Target, a DUF2007 domain-containing protein from Flavobacteriaceae: MMKEHIKIFTGTSILVNRLAYLLDQINIPSIIKDDRESGRLAGFGTFGDSSELHIFNTDLEQATNVIENFQKEIKK

Starting antibody Fv, numbered sequentially along each chain: VH: EVQLVQSGAEVKKPGSSVKVSCKASGYTFTEHYMHWVRQAPGQGLEWIGEIDPSSGSTKYNQKFKDRATLTVDKSTSTAYMELSSLRSEDTAVYYCARGGQLIALGNMDVWGQGTLVTVSS VL: DIQMTQSPSSVSASVGDRVTITCKASQSISIWFAWYQQKPGKSPKLLIYKASNLESGVPSRFSDSGSGTDFTLTISSLQPEDFATYFCQQSSLYTSTFGGGTKVEIK

All structures and binding outcomes here are predicted by computation rather than measured.

## Mutant 1

Q: Would dropping heavy Y33D/I103P from the panel mean missing a better binder than the starting template?

A: No, predicted binding declines sharply. In the template, heavy Ile103 in CDR-H3 rests against target Lys7 and Ile8 and makes a backbone hydrogen bond to Ile8, while heavy Tyr33 in CDR-H1 only grazes Lys7. The mutant cannot be placed reliably on the target. Proline lacks a backbone NH and may disturb the pairing with this strand in this template, but neither mutation is tested alone.

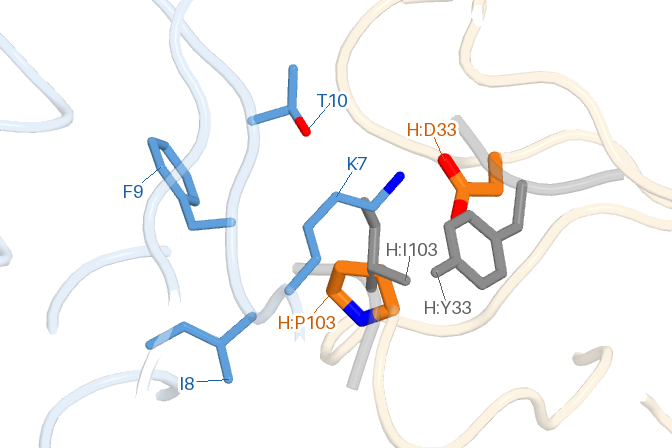
Heavy Y33D/I103P beside target Lys7 to Thr10, with old side chains gray, new ones orange and target residues blue. Here and below, any dashes link polar atoms that lie close in one sampled model; a bond that most other predictions lack is treated as absent in the text.

## Mutant 2

Q: Is it correct to say that heavy Q101E/I103P outperforms the template?

A: No, it is predicted to underperform badly. Heavy Gln101 in CDR-H3 lies against target Phe9 and hydrogen-bonds to the Thr10 backbone, so both mutations alter residues holding the same strand. Glutamate adds a charge and lacks glutamine's side-chain donor, a plausible cost, though no dependable model of the complex emerges.

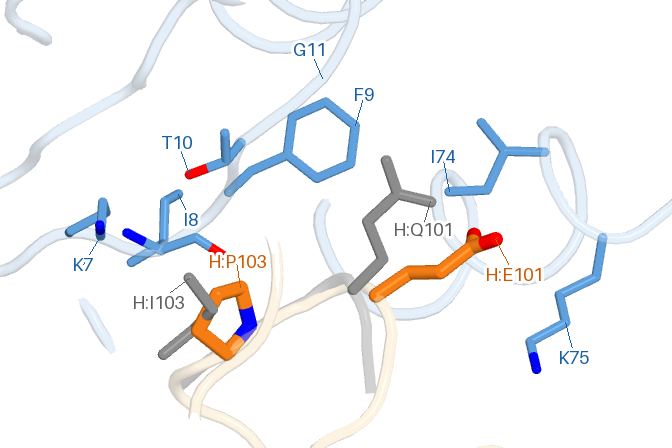
Heavy Q101E/I103P overlaid on the template's pose, near target Lys7 to Gly11.

## Mutant 3

Q: How does predicted affinity change with heavy L102F and light N53K?

A: Predicted affinity falls. Heavy Leu102 sits in a largely hydrophobic pocket of target Phe9, Ile67, Phe70 and Gln71, and phenylalanine touches the same residues. Light position 53 in CDR-L2 stays against target Lys72. The contacts alone do not explain the decline, though two neighboring lysines may repel each other.

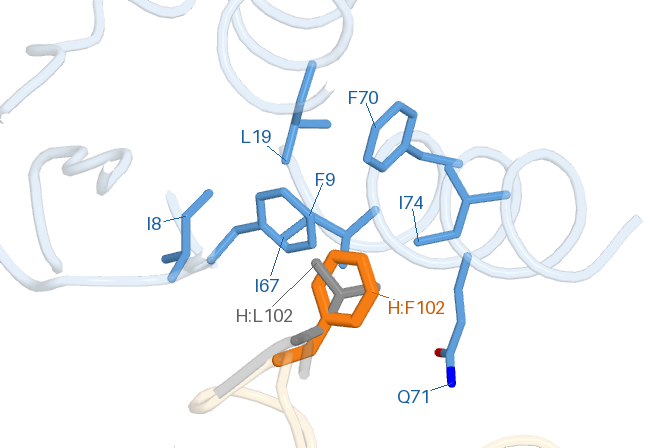
Heavy L102F among target Phe9, Ile67, Phe70 and Gln71.

## Mutant 4

Q: Does heavy S54N with light S91G affect binding?

A: It seems to: predicted binding improves. Heavy Ser54 in CDR-H2 hydrogen-bonds to target Lys7, whereas asparagine bonds to target Glu52 and the Ser50 backbone. Its longer amide, both donor and acceptor, may suit this polar loop. Heavy Thr30 also gains a bond to target Ser50, while light Tyr49 loses one to target Gln71. Light position 91 makes no lasting contact either way but could act indirectly. This mutant becomes the template.

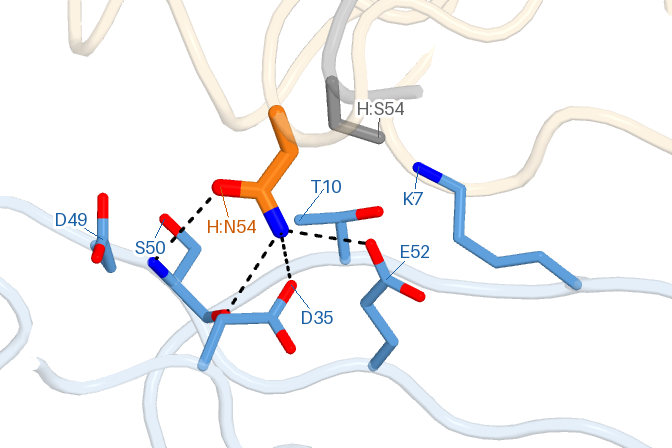
Heavy S54N near target Lys7, Ser50 and Glu52.

## Mutant 5

Q: Is heavy N54S/L102F a stronger or weaker binder than the template?

A: Weaker, by prediction. Heavy Ser54 bonds to target Lys7 and Glu52 but gives up Ser50, which heavy Thr30 also releases. Heavy Phe102 exchanges target Ile67 for Ile74. Losing the Ser50 loop is a plausible cause, although the bulkier ring may contribute.

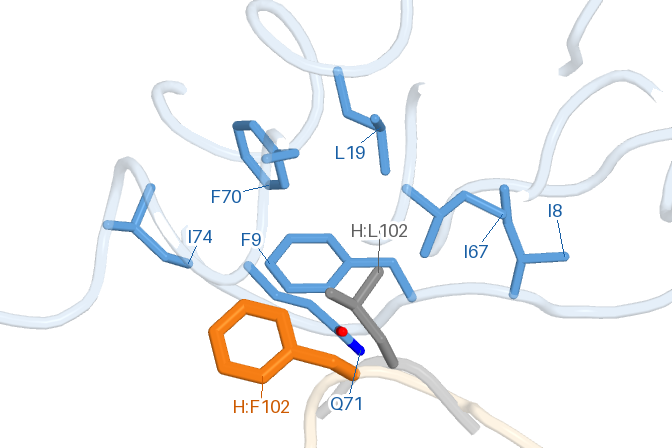
Heavy L102F with target Phe9, Ile67, Phe70 and Ile74.

## Mutant 6

Q: Would leaving out heavy L105Q/N107G mean missing a better binder?

A: Yes, it is predicted to bind better. In CDR-H3, heavy Gln105 leans on the target helix at Gln71 just as leucine does, and heavy position 107 has no stable contact before or after. Light Tyr49 gains a hydrogen bond to target Lys75. Glycine might let the loop settle differently, but the direct contacts offer no explanation. Both mutations enter the template.

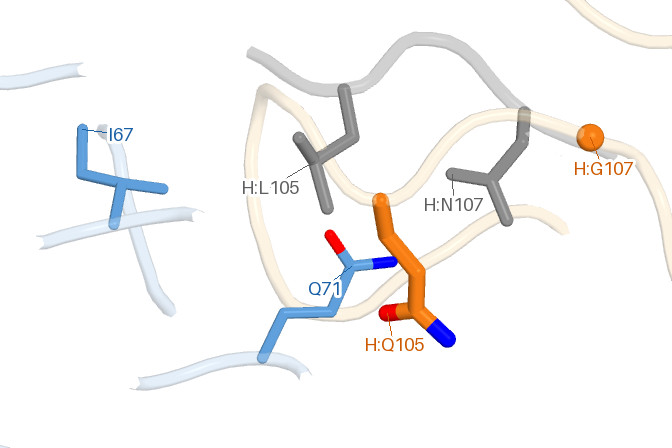
Heavy L105Q/N107G near target Ile67 and Gln71.

## Mutant 7

Q: Is it fair to say that heavy E31S/I103D outperforms the template?

A: No, its computed binding is far worse. In the template, heavy Glu31 touches target Gly11, and heavy Ile103 lies against target Ile8 and Leu60. The mutant has no trustworthy bound arrangement. Burying aspartate between those hydrophobic side chains is probably costly, though heavy E31S may share the blame.

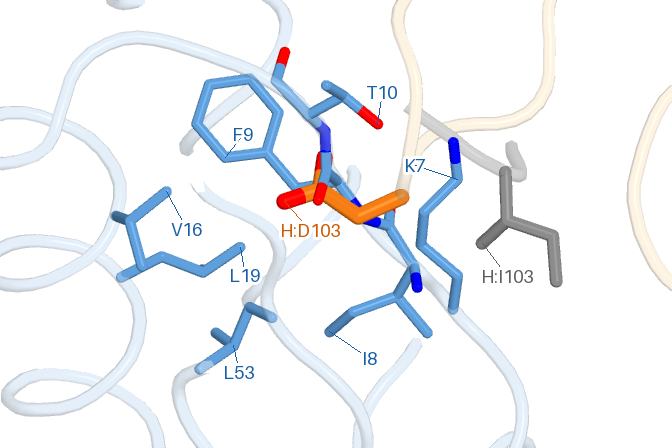
Heavy I103D superimposed on the template's pose, beside target Lys7, Ile8 and Phe9.

## Mutant 8

Q: What happens to predicted affinity with heavy Y33D/N54G?

A: Predicted affinity holds about steady. Heavy Asp33 replaces tyrosine's packing against target Lys7 with a salt bridge. Heavy Gly54 loses all of asparagine's contacts with target Thr10, Ser50 and Glu52. A gain and a loss may be cancelling, and the template stays unchanged.

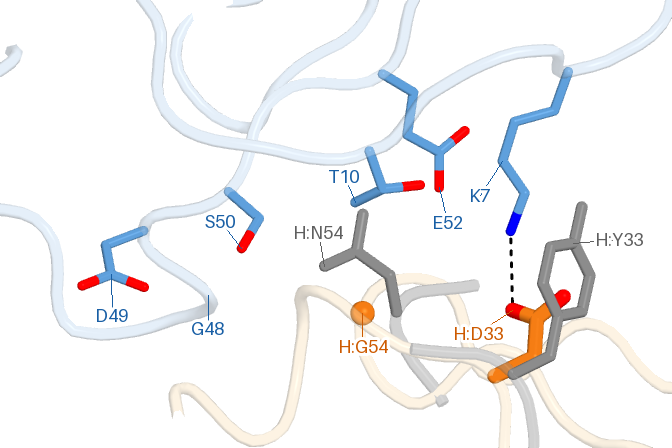
Heavy Y33D/N54G with target Lys7, Thr10, Ser50 and Glu52.

## Mutant 9

Q: Does heavy N54H/S55H with light L93E make a difference to binding?

A: It seems to: predicted binding weakens greatly, and no convincing complex forms. In the template, heavy Asn54 bonds to target Ser50 and Glu52, heavy Ser55 brushes that glutamate, and light Leu93 in CDR-L3 covers target Ile6 and Leu60. Adjacent histidines may crowd the loop, and glutamate is a poor match for a hydrophobic patch, but their effects cannot be separated.

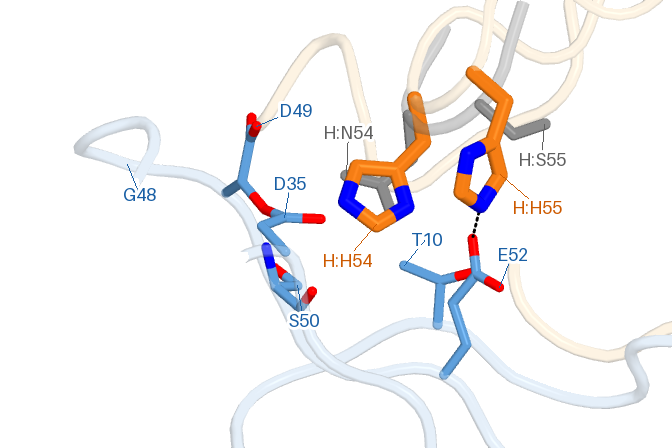
Heavy N54H/S55H near target Asp49, Ser50 and Glu52.

## Mutant 10

Q: Is heavy Y33D/Q105L with light Y94R stronger or weaker than the template?

A: Stronger, as modelled. Heavy Asp33 forms a salt bridge with target Lys7, and the restored heavy Leu105 spreads over target Ile67, Glu68 and Gln71, where glutamine reaches only Gln71. Light Tyr94 skims target Glu4 and Asn57, while arginine finds no steady partner here. CDR-H2 gains contacts with target Phe47 to Asp49, though light Kys50's salt bridge is lost. Charge pairing and broader helix coverage may both help. All three mutations carry forward.

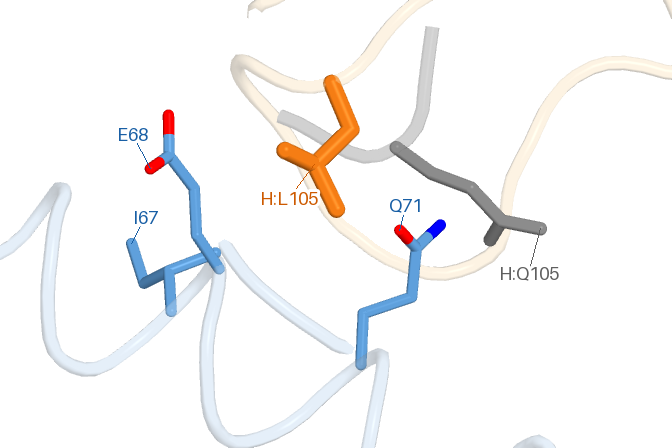
Heavy Q105L beside target Ile67, Glu68 and Gln71.

## Mutant 11

Q: Would discarding heavy T30D/A104Y with light A51N mean missing a better binder?

A: No, predicted binding declines. Heavy Tyr104 presses on target Leu60, which alanine hardly reaches, and light Asn51 adds a hydrogen bond to target Glu68. However, heavy Asp30 loses threonine's bond to target Ser50, and heavy Asn54 lets go of the target backbone at Asp49 and Ser50. The losses at this loop seem to outweigh the additions.

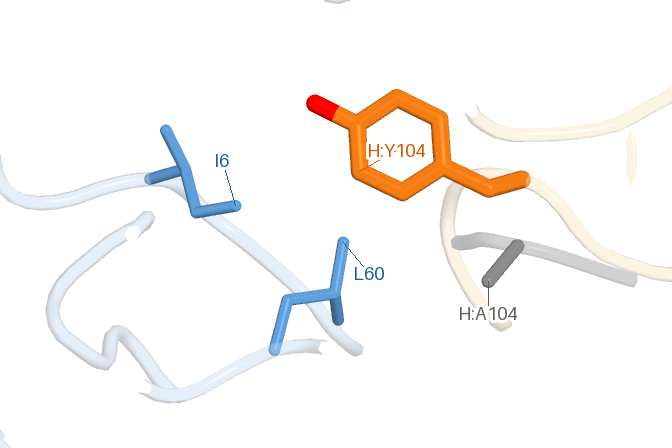
Heavy A104Y with target Ile6 and Leu60.

## Mutant 12

Q: Is it correct that heavy D33Y/N54L outperforms the template?

A: No, it is predicted to fall far short. Heavy Tyr33 touches target Lys7 without the salt bridge. Heavy Leu54 lies against target Asp35, Ser50 and Glu52 but makes none of asparagine's hydrogen bonds. Since earlier templates tolerate heavy Tyr33, a greasy leucine among polar groups is the likelier problem.

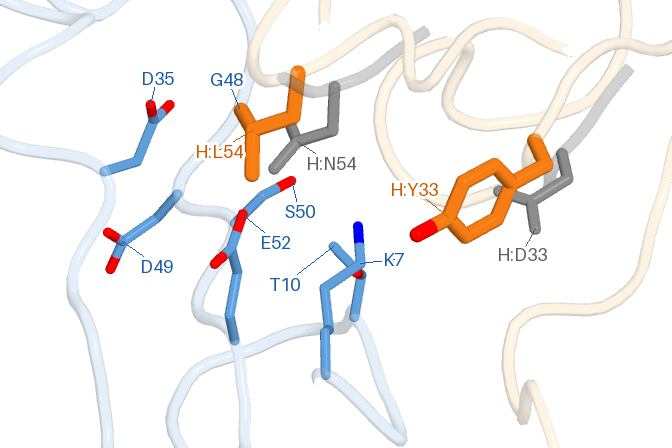
Heavy D33Y/N54L near target Lys7, Asp35, Ser50 and Glu52.

## Mutant 13

Q: What change in predicted affinity follows from heavy N54G/Q101E?

A: Predicted affinity falls steeply, leaving no reliable pose. The mutations remove the heavy Asn54 amide from the target's Ser50 loop and put a charge where heavy Gln101 meets target Phe9 and Thr10. Heavy Gly54 is tolerated in mutant 8, whereas heavy Glu101 also accompanies the collapse of mutant 2, so suspicion leans toward the glutamate.

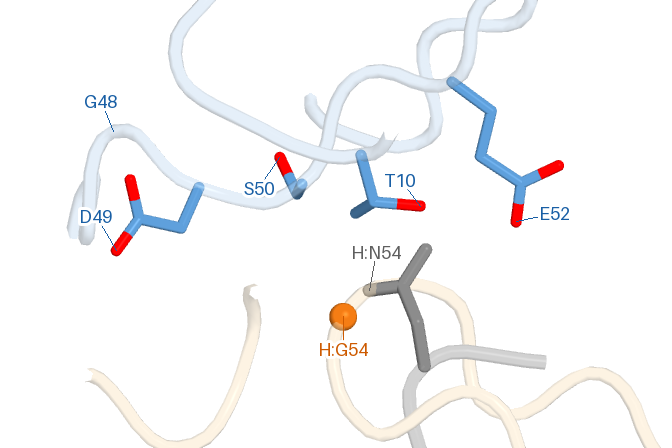
Heavy N54G beside target Gly48, Asp49, Ser50 and Glu52.

## Mutant 14

Q: Does heavy T30N/E31P affect how well the antibody binds?

A: It doesn't appear to in the prediction. Heavy position 30 moves its hydrogen bond from target Ser50 to the Asp49 backbone, and heavy position 31 shifts from target Gly11 to Thr10 and Asp49. CDR-H2 meanwhile loses some contact with the same loop. This looks like an even trade, and the template is retained.

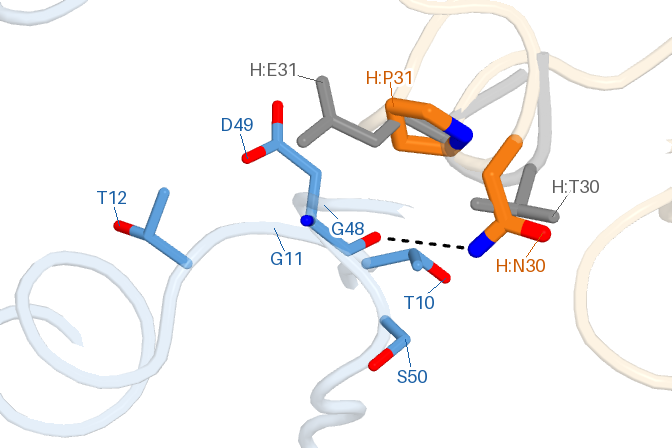
Heavy T30N/E31P with target Thr10, Gly11, Asp49 and Ser50.

## Mutant 15

Q: Does heavy E31N/I103P bind more strongly or more weakly than the template?

A: More strongly, by prediction. Heavy Asn31 trades glutamate's contact with target Gly11 for a hydrogen bond to Ser50 and removes a negative charge near an acidic loop. Heavy Pro103 loses the backbone bond to target Ile8 but still rests against it, and light Ala51 gains contact with target Glu68. The contrast with mutants 1 and 2 suggests that proline's effect depends on the surrounding sequence. Both mutations join the template.

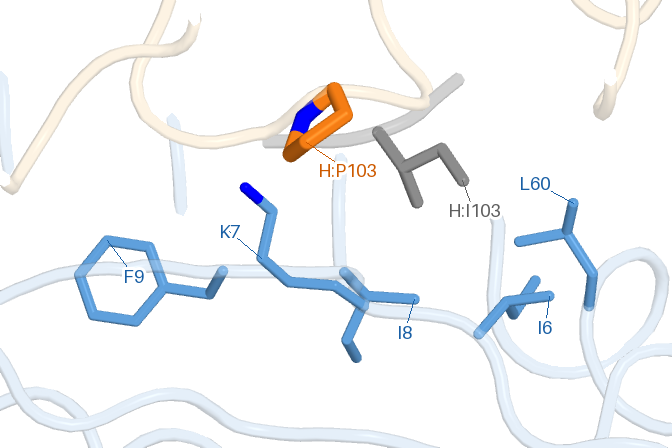
Heavy I103P near target Lys7, Ile8 and Leu60.

## Mutant 16

Q: Would omitting heavy N54D/L102D with light L93G mean missing a better binder?

A: No, predicted binding drops drastically, with no credible docked structure. Judging from the template, heavy Asp102 would bury a charge in leucine's pocket by target Phe9 and Phe70, and heavy Asp54 would face the like-charged target Glu52. Light Gly93 removes the side chain covering target Ile6. Any of these could hurt.

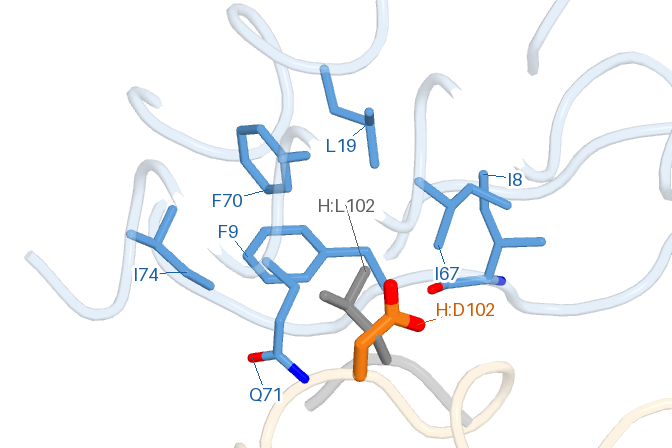
Heavy L102D laid over the template's pose, among target Phe9, Ile67, Phe70 and Gln71.

## Mutant 17

Q: Is it accurate to say that heavy L102F with light R94S outperforms the template?

A: No, predicted performance is on par. Heavy Phe102 keeps leucine's pocket contacts and adds target Ile74, while light Ser94 loses the salt bridge that arginine now makes with target Glu4. Extra packing may offset the lost charge pair, or neither may matter much. The template stands.

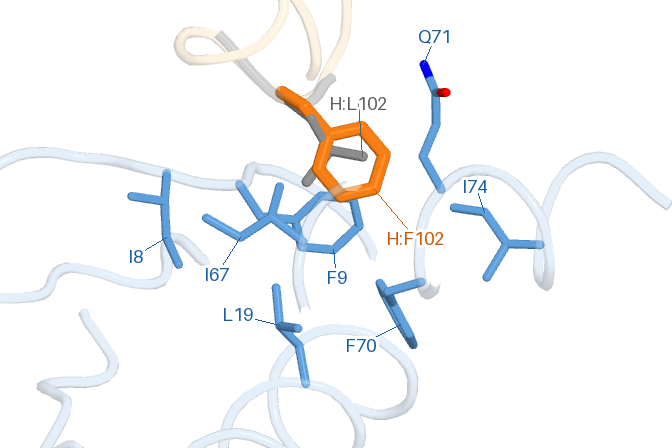
Heavy L102F beside target Phe9, Phe70 and Ile74.

## Mutant 18

Q: Is heavy D33S with light I31W a stronger or weaker binder than the template?

A: Weaker, as computed. Heavy Ser33 gives up the salt bridge to target Lys7 and finds no replacement. Light Trp31 in CDR-L1 touches target Leu60 as isoleucine does, gaining no partner for its extra bulk. The missing salt bridge is the simplest explanation, although it is not isolated.

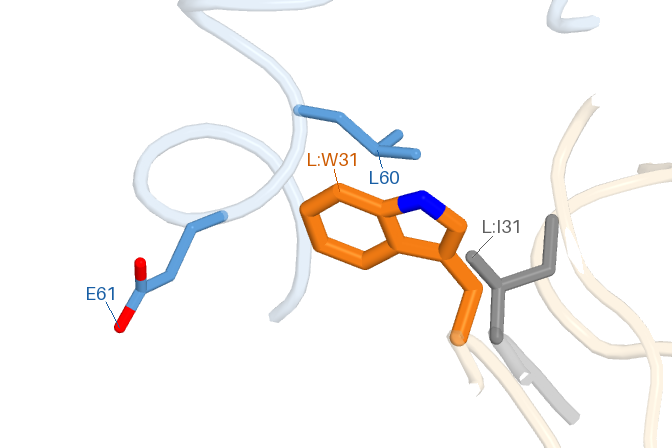
Light I31W near target Leu60 and Glu61.

## The final template

Mutant 15 is the best design overall and is predicted to bind far better than the start. It carries heavy E31N/Y33D/S54N/I103P/N107G and light S91G/Y94R.

Final sequence: VH: EVQLVQSGAEVKKPGSSVKVSCKASGYTFTNHDMHWVRQAPGQGLEWIGEIDPNSGSTKYNQKFKDRATLTVDKSTSTAYMELSSLRSEDTAVYYCARGGQLPALGGMDVWGQGTLVTVSS VL: DIQMTQSPSSVSASVGDRVTITCKASQSISIWFAWYQQKPGKSPKLLIYKASNLESGVPSRFSDSGSGTDFTLTISSLQPEDFATYFCQQGSLRTSTFGGGTKVEIK

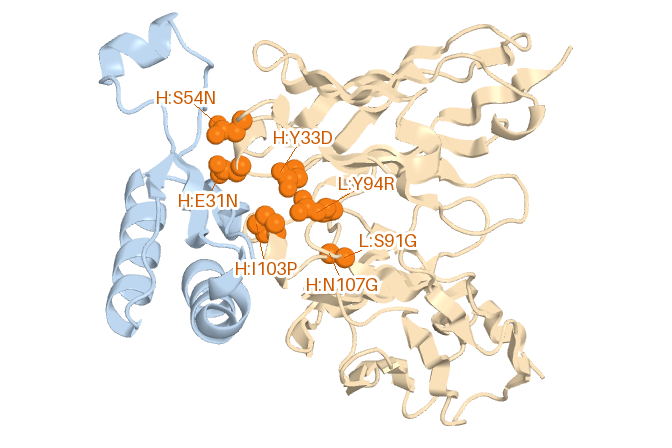
The whole final complex, with the target pale blue, the binder pale orange and side chains that differ from the start as orange spheres.

## What this target wants

The predictions favor a hydrophobic center supplied by CDR-H3. Heavy Leu102 occupies the pocket between target Phe9 and the helix bearing Ile67, Phe70 and Gln71, and no mutant with phenylalanine there improves on its template. Heavy position 103 needs a nonpolar side chain against target Ile8: isoleucine or, in a suitable background, proline. Heavy Gln101 holds the target Thr10 backbone, and heavy position 105 accepts leucine or glutamine. Light Ile31 and Leu93 extend the nonpolar surface over target Leu60 and Ile6.

Around that center, the predictions favor matched polar partners. Heavy Asp33 and Asp52 pair with target Lys7, while the neutral heavy Thr30, Asn31 and Asn54 hydrogen-bond around target Ser50. The salt bridge from light Arg94 to target Glu4 appears less essential.

They disfavor mutants with acidic residues at heavy positions 101 to 103 or light position 93, and those with leucine, histidine or aspartate at heavy position 54. Larger aromatics facing target Leu60 show no benefit. Because every mutant combines mutations, each of these preferences remains an inference.